The target is an archaeal thioredoxin family protein: MTKPKVTVFTMPQCPKCPAAKELVKQVGESLDIDIEEVDIKEDMVKGLQFGVASTPSVAVNEKLISRGEVPDREELIAQIKRAIG

The starting antibody Fv, numbered sequentially along each chain: VH: EVQLVESGGGLVKPGGSLKLSCAASGFNFSESAMSWVRQSPEKRLEWVATIWQSFNLEYYPDSVKGRFTISRDNAKNTLYLQMSSLRSDDTAIYYCTRLEPLLGGLTYWGQGTILTVSS VL: DIVVTQSPKFMSTSAGDRVSITCKARQDVGNNVNWYQQKPGQSPKLLIYRAKKRDTGVPDRFTGSGSGTDFTLTISSVQSEDVADYFCQQLGKTLVTFGAGTKLELK

Computed backbone of the complex, before any changes:
């Protein structure tokens, strides 16, 4: 119904965060999404509101689909497609 | 049942140091953000530190930055507050709190431990 | 950084009355305001989060309202167990700030 927003939560000194950011970028090249990157060191409140406990974390709209790991590509795509309708 | 039990408070002279401890049980401590909040004798509440699950994400207000260090030992389910360069206006009850991520609120509070800084 | 002004400082009322406590932020904070109750001799307890949502077990007589800069906690029909100090809390991106508190007494 609306364009999904995919948010990648990061922090300084996060070895897996570059891979999570790259995966989301690659998926966004083939699916129509808005991408946001949030550094939880600089935005504690947004991390808390999404329930982020570790990084990287990835959300589709307001739902975390990956916590502390680079998400599975096929699962990320499926969640984005579910959010489109 | 969630329990938070603070200890280590006492009487300290200005310029001194003290380390507070908080024993946590009844929840997944290693996956929780934790905070210290103090209450002055005038009943003013002041947040003094937050630590994320990752120990390199620590947040402090200017009033204690550089003097207080929050830390955690996930193997022992224990939160700490190392305080140095103590001043009389650090006198307060110090509460250990769990920060509930989805609520953005401090949902569990210990009973507190008292720090008095006096000459 | 973020200053929040809470009023009134003291309130004396009768059981059954409706009372309101206000918090004013210096800048727009969306719904990032929480309210706490502290009964005599006890630790603070969360009442309201995200400006309007009651925490589990909080009676319906406690209502939060407002957004942006002006926030209100309302107690509709005060009961004797509501004698307490009340605090608002504002969440900034990296800072947490409490209001100065409101003491509620019964006549």
């Amino acid at each position: 119904m609306t364009k999904p927003k995919v948010t990648v939560f990061t922090m300084p000194q996060c070895p897996k965060c570059p891979a999570a950011k790259e995966l989301v970028k690659q998926v966004g090249e083939s699916l129509d999404i808005d991408i946001e990157e949030v550094d939880i060191k600089e935005d504690m409140v947004k991390g808390l509101q999404f329930g982020v406990a570790s990084t990287p974390s990835v959300a589709v709209n307001e739902k975390l689909i990956s916590r502390g790991e680079v998400p599975d590509r096929e699962e990320l795509i499926a969640q984005i497609k579910r959010a489109i309708g | 049942e969630v329990q938070l039990v603070e200890s280590g408070g006492g009487l300290v002279k200005p310029g001194g140091s003290l380390k507070l401890s908080c024993a946590a049980s009844g929840f997944n401590f290693s996956e929780s953000a934790m905070s210290w909040v103090r209450q002055s004798p005038e009943k003013r509440l002041e947040w003094v530190a937050t630590i994320w699950q990752s120990f390199n994400l620590e947040y402090y207000p200017d009033s204690v930055k550089g003097r207080f260090t929050i830390s955690r030992d996930n193997a022992k389910n224990t939160l700490y507050l190392q305080m140095s360069s103590l001043r009389s206006d650090d006198t307060a009850i110090y509460y250990c709190t769990r920060l509930e991520p989805l609520l953005g609120g401090l949902t569990y509070w210990g009973q507190g431990t008292i720090l008095t800084v006096s000459s | 950084d973020i200053v929040v002004t809470q009023s009134p400082k003291f309130m004396s009322t009768s059981a059954g009355d409706r009372v309101s406590i206000t918090c004013k932020a210096r800048q727009d904070v969306g719904n990032n305001v929480n309210w706490y109750q502290q009964k005599p001799g006890q630790s603070p307890k969360l009442l309201i989060y995200r400006a309007k949502k009651r925490d589990t077990g909080v009676p319906d007589r406690f209502t939060g309202s407002g957004s942006g800069t002006d926030f209100t906690l309302t107690i509709s029909s005060v009961q004797s167990e509501d004698v307490a100090d009340y605090f608002c809390q504002q969440l900034g991106k990296t800072l947490v700030t409490f209001g100065a508190g409101t003491k509620l007494e019964l006549k």

All structures here are computed models of the complex, so every binding outcome is a prediction rather than a measurement.

Step 1, heavy-chain G104V, is predicted to strengthen binding and becomes the incumbent, the design on which the next swap is made. Glycine at this CDR-H3 position has no stable contact, whereas valine rests against target V45, L48 and Q49. Covering this partly nonpolar helical surface probably outweighs the contact lost between heavy-chain W52 and target A53.

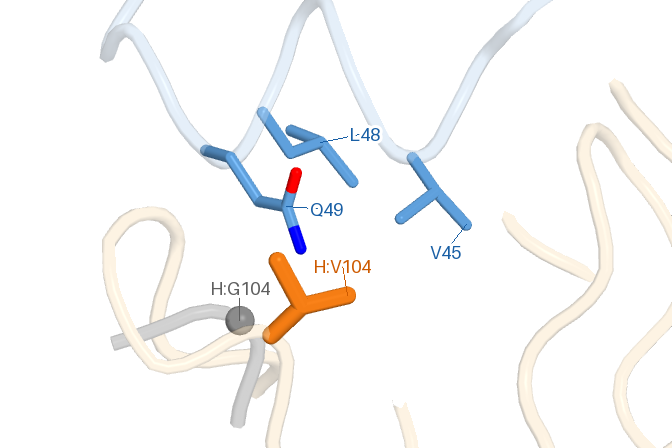
Heavy-chain G104V, with the old residue in gray, the new side chain in orange and target V45, L48 and Q49 in blue. Only one of the repeated predictions is pictured each time, with dashes for its possible hydrogen bonds; the discussion ignores those that don't recur across predictions.

Step 2 pairs heavy-chain P101F with light-chain G92S, and the modelled interaction gets stronger. Phenylalanine keeps proline's contact with target L48 and adds G51, while serine, like glycine, only grazes target V45. Heavy-chain L102 gains a backbone hydrogen bond to target L48, and light-chain K93 a salt bridge to target D43. Neither swap can be credited alone, and both carry forward.

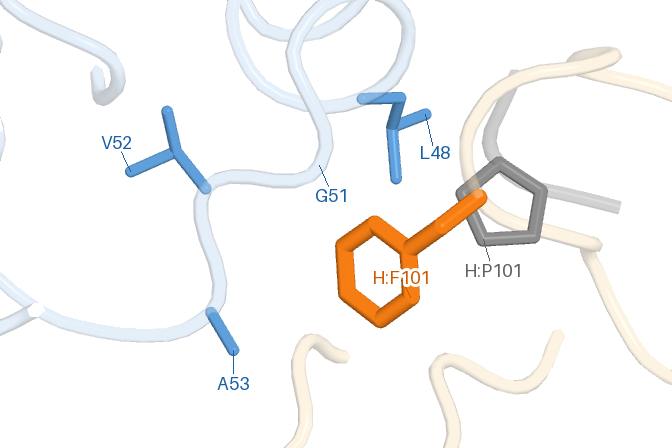
Heavy-chain P101F beside target L48, G51, V52 and A53.

Step 3, light-chain K93G, is expected to hurt and is dropped. Glycine preserves this CDR-L3 position's backbone hydrogen bonds to target M44 and V45. The likely cost is losing lysine's packing and charge pairing with target D43.

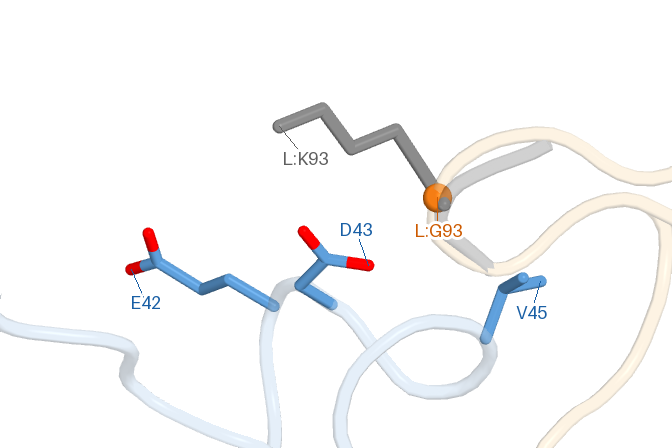
Light-chain K93G with target E42, D43 and V45.

Step 4 combines heavy-chain Y59F/F101Y with light-chain N32Y, leaving predicted binding about the same. Heavy-chain F59 trades a hydrogen bond to the target I40 backbone for packing, and Y101 adds target A53. Light-chain Y32 still hydrogen-bonds to target Q49 and now lies against it and V45, while light-chain L91 loses V45. Gains and losses may cancel, and the incumbent stays.

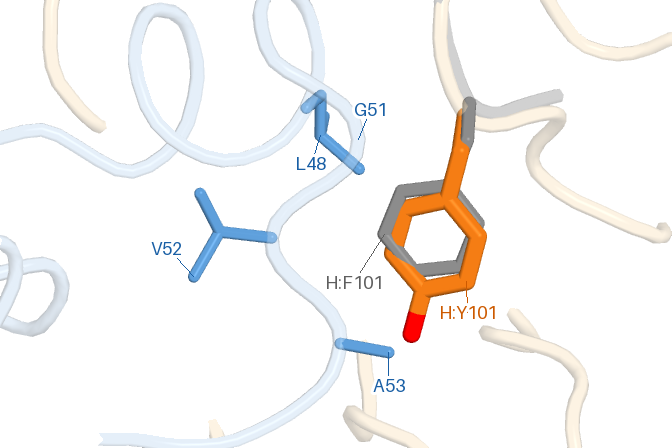
Heavy-chain F101Y near target L48, G51 and A53.

Step 5, heavy-chain N56G/L99I with light-chain K93R, is predicted to bind worse and is set aside. Arginine hydrogen-bonds to the target E42 backbone but, despite its charge, lacks lysine's salt bridge to D43. Heavy-chain position 56 still makes no lasting contact, and I99 keeps target L48. Either the missing bridge or isoleucine's different branching could contribute.

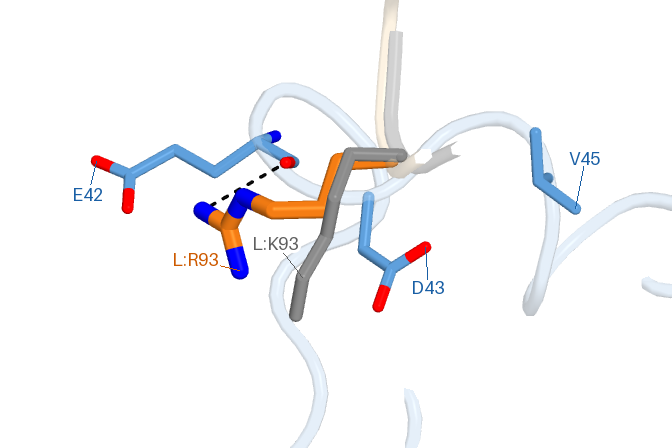
Light-chain K93R alongside target E42, D43 and V45.

In step 6, heavy-chain L99I with light-chain T94I, the modelled interaction gets weaker. The positions keep their respective target partners, L48 and E42. Elsewhere, heavy-chain F101 loses target G51, though heavy-chain S54 and F55 gain contacts. L99I recurs from step 5, which makes it a suspect without isolating it. Neither swap is kept.

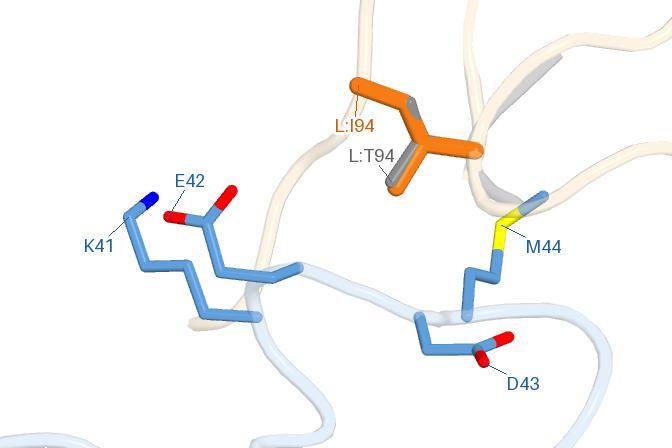
Light-chain T94I with target K41 through M44.

Step 7, heavy-chain F101Y/V104D with light-chain L91F, is predicted to weaken binding greatly and is discarded. Both new aromatics keep their predecessors' contacts, but aspartate gives up valine's hold on target L48 and Q49. The backbone bond from heavy-chain L102 to target L48 also disappears. A charge beside nonpolar surface is a plausible cause, though the swaps are not separated.

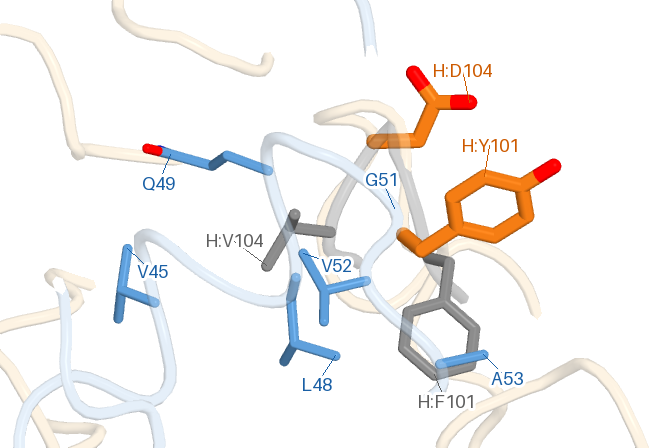
Heavy-chain F101Y/V104D near target V45, L48, Q49 and G51.

Step 8, heavy-chain T50N/F101L, is expected to hurt, so the incumbent holds. Asparagine meets target M44 as threonine does, while leucine retains target L48 but not G51. The loss may reflect the missing ring, a more polar neighbour for methionine, or both.

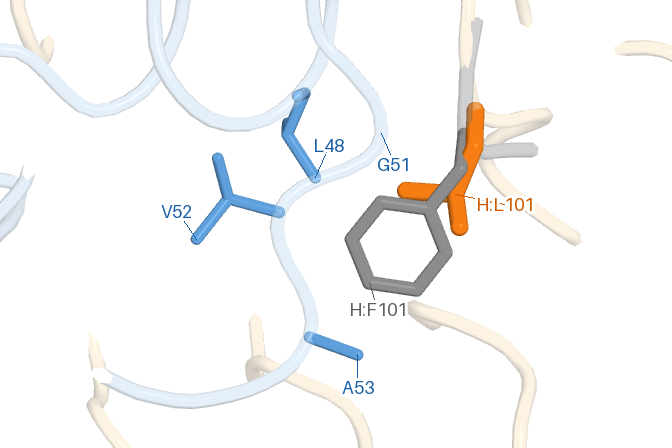
Heavy-chain F101L beside target L48, G51 and A53.

Step 9, heavy-chain N56D, makes little predicted difference and is not adopted. Neither side chain at this CDR-H2 position steadily engages the target, which may be why the added charge is tolerated.

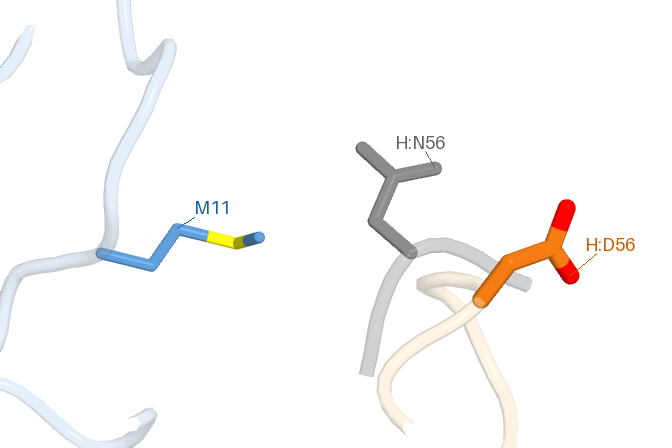
Heavy-chain N56D with target M11.

Step 10 joins heavy-chain L102Y/G105A to light-chain V96M, and the design is predicted to bind better. Tyrosine keeps the backbone bond to target L48 and extends leucine's coverage from target F50 to G51 as well. The longer methionine settles against target M44, which valine only brushes. Alanine has no steady contact, so any effect is probably indirect. Broader packing may explain the gain, although heavy-chain W52 loses target I40 and light-chain L91 loses target V45. All three swaps enter the incumbent.

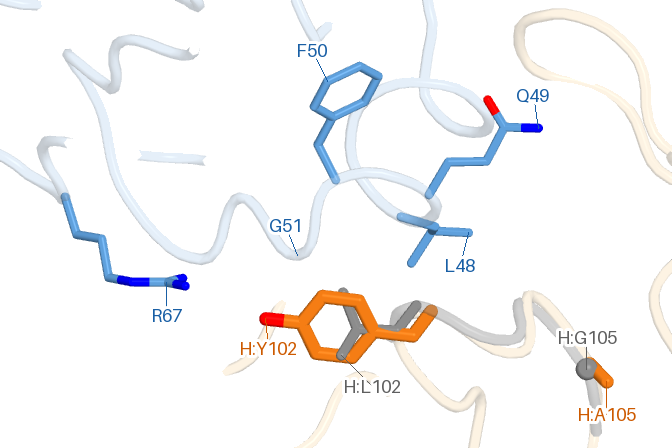
Heavy-chain L102Y/G105A near target L48, F50, G51 and R67.

With step 11, light-chain K93G/T94S/L95S, the modelled interaction is essentially unchanged. The salt bridge to target D43 goes, as does light-chain M96's contact with target M44. However, S94 exchanges threonine's packing on target E42 for hydrogen bonds to the target backbone from K41 to M44, perhaps compensating. Position 95 remains peripheral, and the incumbent stands.

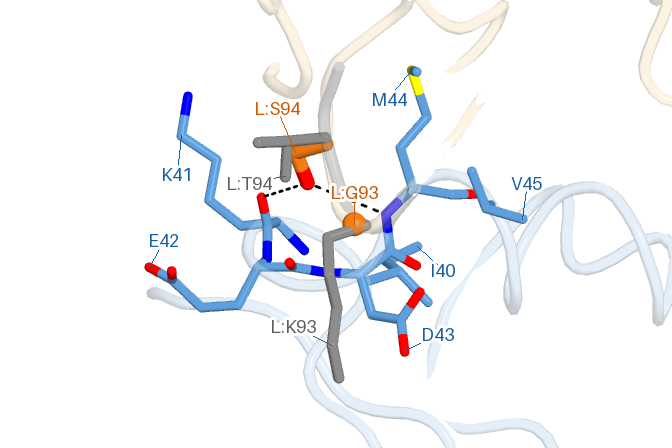
Light-chain K93G/T94S with target I40 through V45.

Step 12, heavy-chain W52F, is predicted to bind about equally and is not retained. The smaller ring keeps target M44, L48 and A53 but loses G47 and the hydrogen bond to the V52 backbone. Aromatic packing seems to matter more here than that bond.

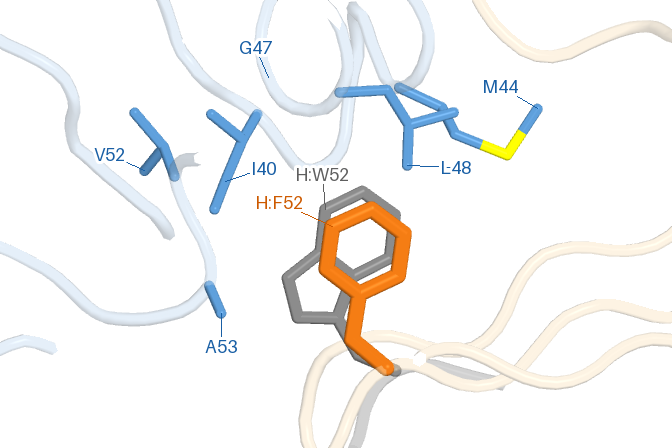
Heavy-chain W52F among target M44, G47, L48, V52 and A53.

Step 13, heavy-chain L57K, weakens the modelled interaction and is dropped. Leucine lies against target M11, I40 and K41; lysine loses K41, possibly through repulsion between like charges. Heavy-chain W52 also loses its bond to target V52, and both it and F101 lose target A53.

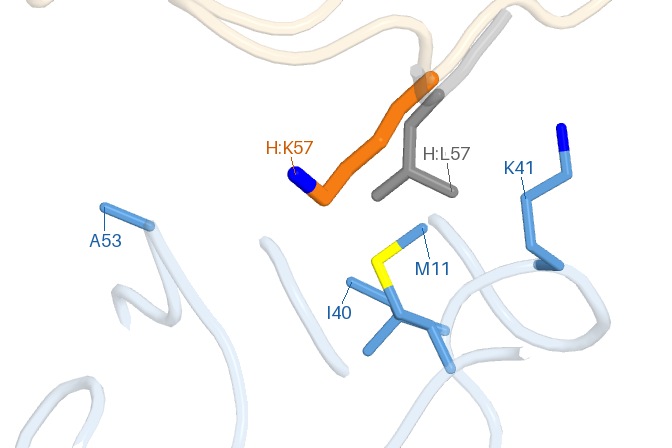
Heavy-chain L57K beside target M11, I40 and K41.

Step 14, heavy-chain L57F/L99F, is expected to hurt severely and is rejected. Both rings keep the leucines' partners, and F99 adds target M44. Yet light-chain M96 loses M44, and heavy-chain W52 and Q53 lose target A53. The extra bulk may displace neighbours, though the contacts alone do not explain so large a drop.

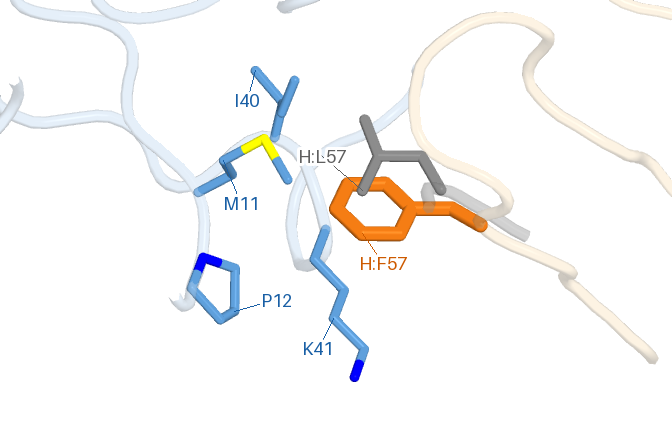
Heavy-chain L57F with target M11, P12, I40 and K41.

Step 15, heavy-chain N56S/L99E/Y102E, is predicted to weaken binding, leaving the incumbent in place. E102 retains the backbone bond to target L48 but loses the ring's packing against F50 and G51. E99 puts a charge against nonpolar target L48, while position 56 stays marginal. Either glutamate could be responsible.

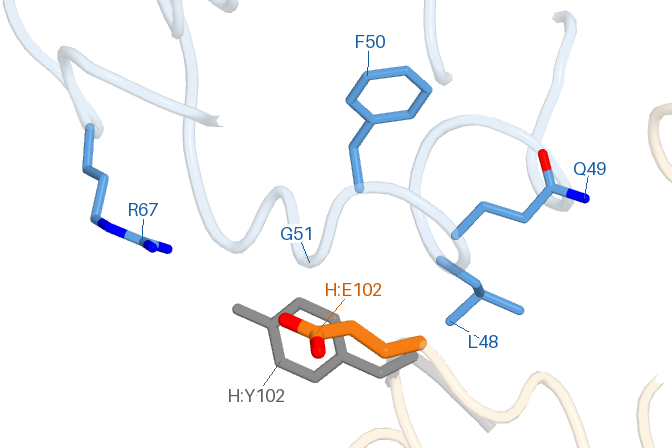
Heavy-chain Y102E near target L48, F50, G51 and R67.

Step 16 couples heavy-chain F101G with light-chain L95G, and predicted binding is worse. Phenylalanine's spread across target L48, G51 and A53 shrinks to glancing contact with L48 and Q49. Light-chain position 95 hardly reaches target M44 either way. The lost ring is the likelier cause, although both glycines could loosen their loops. Neither is kept.

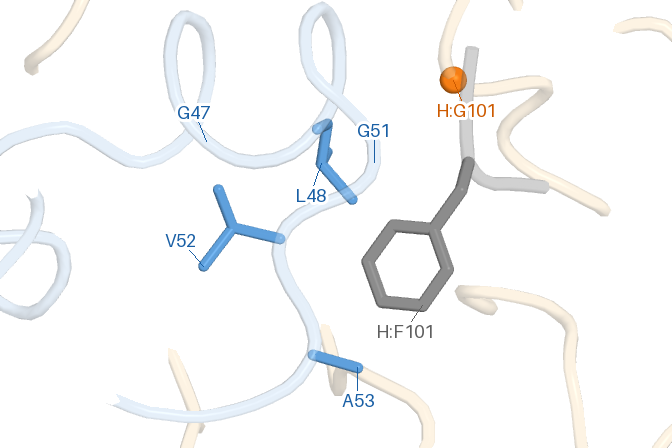
Heavy-chain F101G alongside target L48, G51 and A53.

Step 17, heavy-chain W52Y/N56Q, is expected neither to help nor to hurt, and is not adopted. Tyrosine holds target L48 and A53 but gives up M44, G47 and the V52 bond, while glutamine loses asparagine's faint touch on target M11. The contacts do not explain why these losses cost so little.

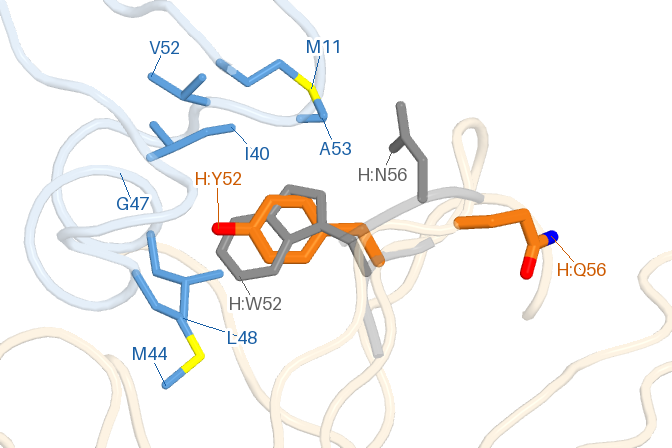
Heavy-chain W52Y/N56Q with target M11, M44, L48, V52 and A53.

Step 18, light-chain L91S, leaves modelled binding about level. Serine sits against target V45, which leucine only skims, suggesting that a large side chain adds little at this CDR-L3 position. The incumbent stays.

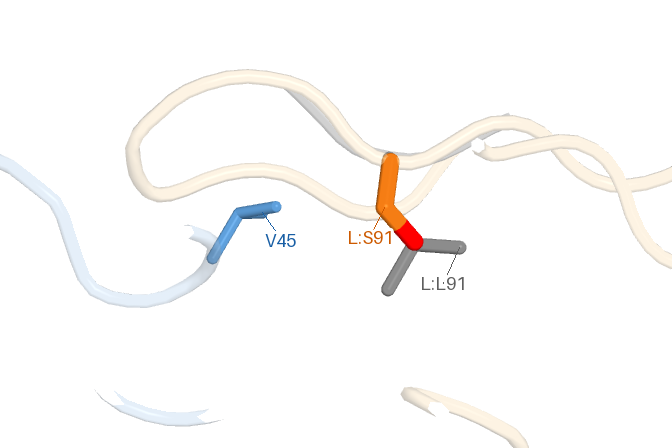
Light-chain L91S beside target V45.

The best design is the incumbent from step 10, carrying heavy-chain P101F/L102Y/G104V/G105A and light-chain G92S/V96M. It is predicted to bind far better than the start, with a confidently modelled interface.

Its sequence: VH: EVQLVESGGGLVKPGGSLKLSCAASGFNFSESAMSWVRQSPEKRLEWVATIWQSFNLEYYPDSVKGRFTISRDNAKNTLYLQMSSLRSDDTAIYYCTRLEFYLVALTYWGQGTILTVSS VL: DIVVTQSPKFMSTSAGDRVSITCKARQDVGNNVNWYQQKPGQSPKLLIYRAKKRDTGVPDRFTGSGSGTDFTLTISSVQSEDVADYFCQQLSKTLMTFGAGTKLELK

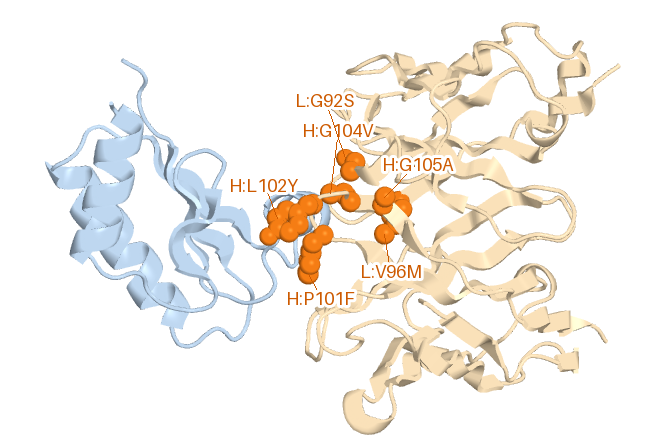
The final complex, with the target pale blue, the binder pale orange and side chains that differ from the start as orange spheres.

The predictions favor a binder that covers target M44 through A53 with well-fitted, uncharged side chains. In the heavy chain, that means valine at 104 against target L48 and Q49, the only gain traced to a single swap, and aromatics at 101 and 102 around target F50 and G51. Heavy-chain 57 and 99 do best with leucine, while 52 accepts any of the three aromatics tried. In the light chain, the favored arrangement has M96 against target M44, and K93 pairing with target D43 while its backbone bonds to M44 and V45. Serine at light-chain 94 may offer a substitute for that salt bridge. Heavy-chain 56 and light-chain 91 tolerate some change.

The models disfavor lysine at heavy-chain 57 and removing the light-chain K93 side chain without compensation. Less certainly, because the swaps come in combinations, they argue against acidic residues at heavy-chain 99, 102 and 104, isoleucine at 99, phenylalanines at both 57 and 99, and giving up the ring at 101.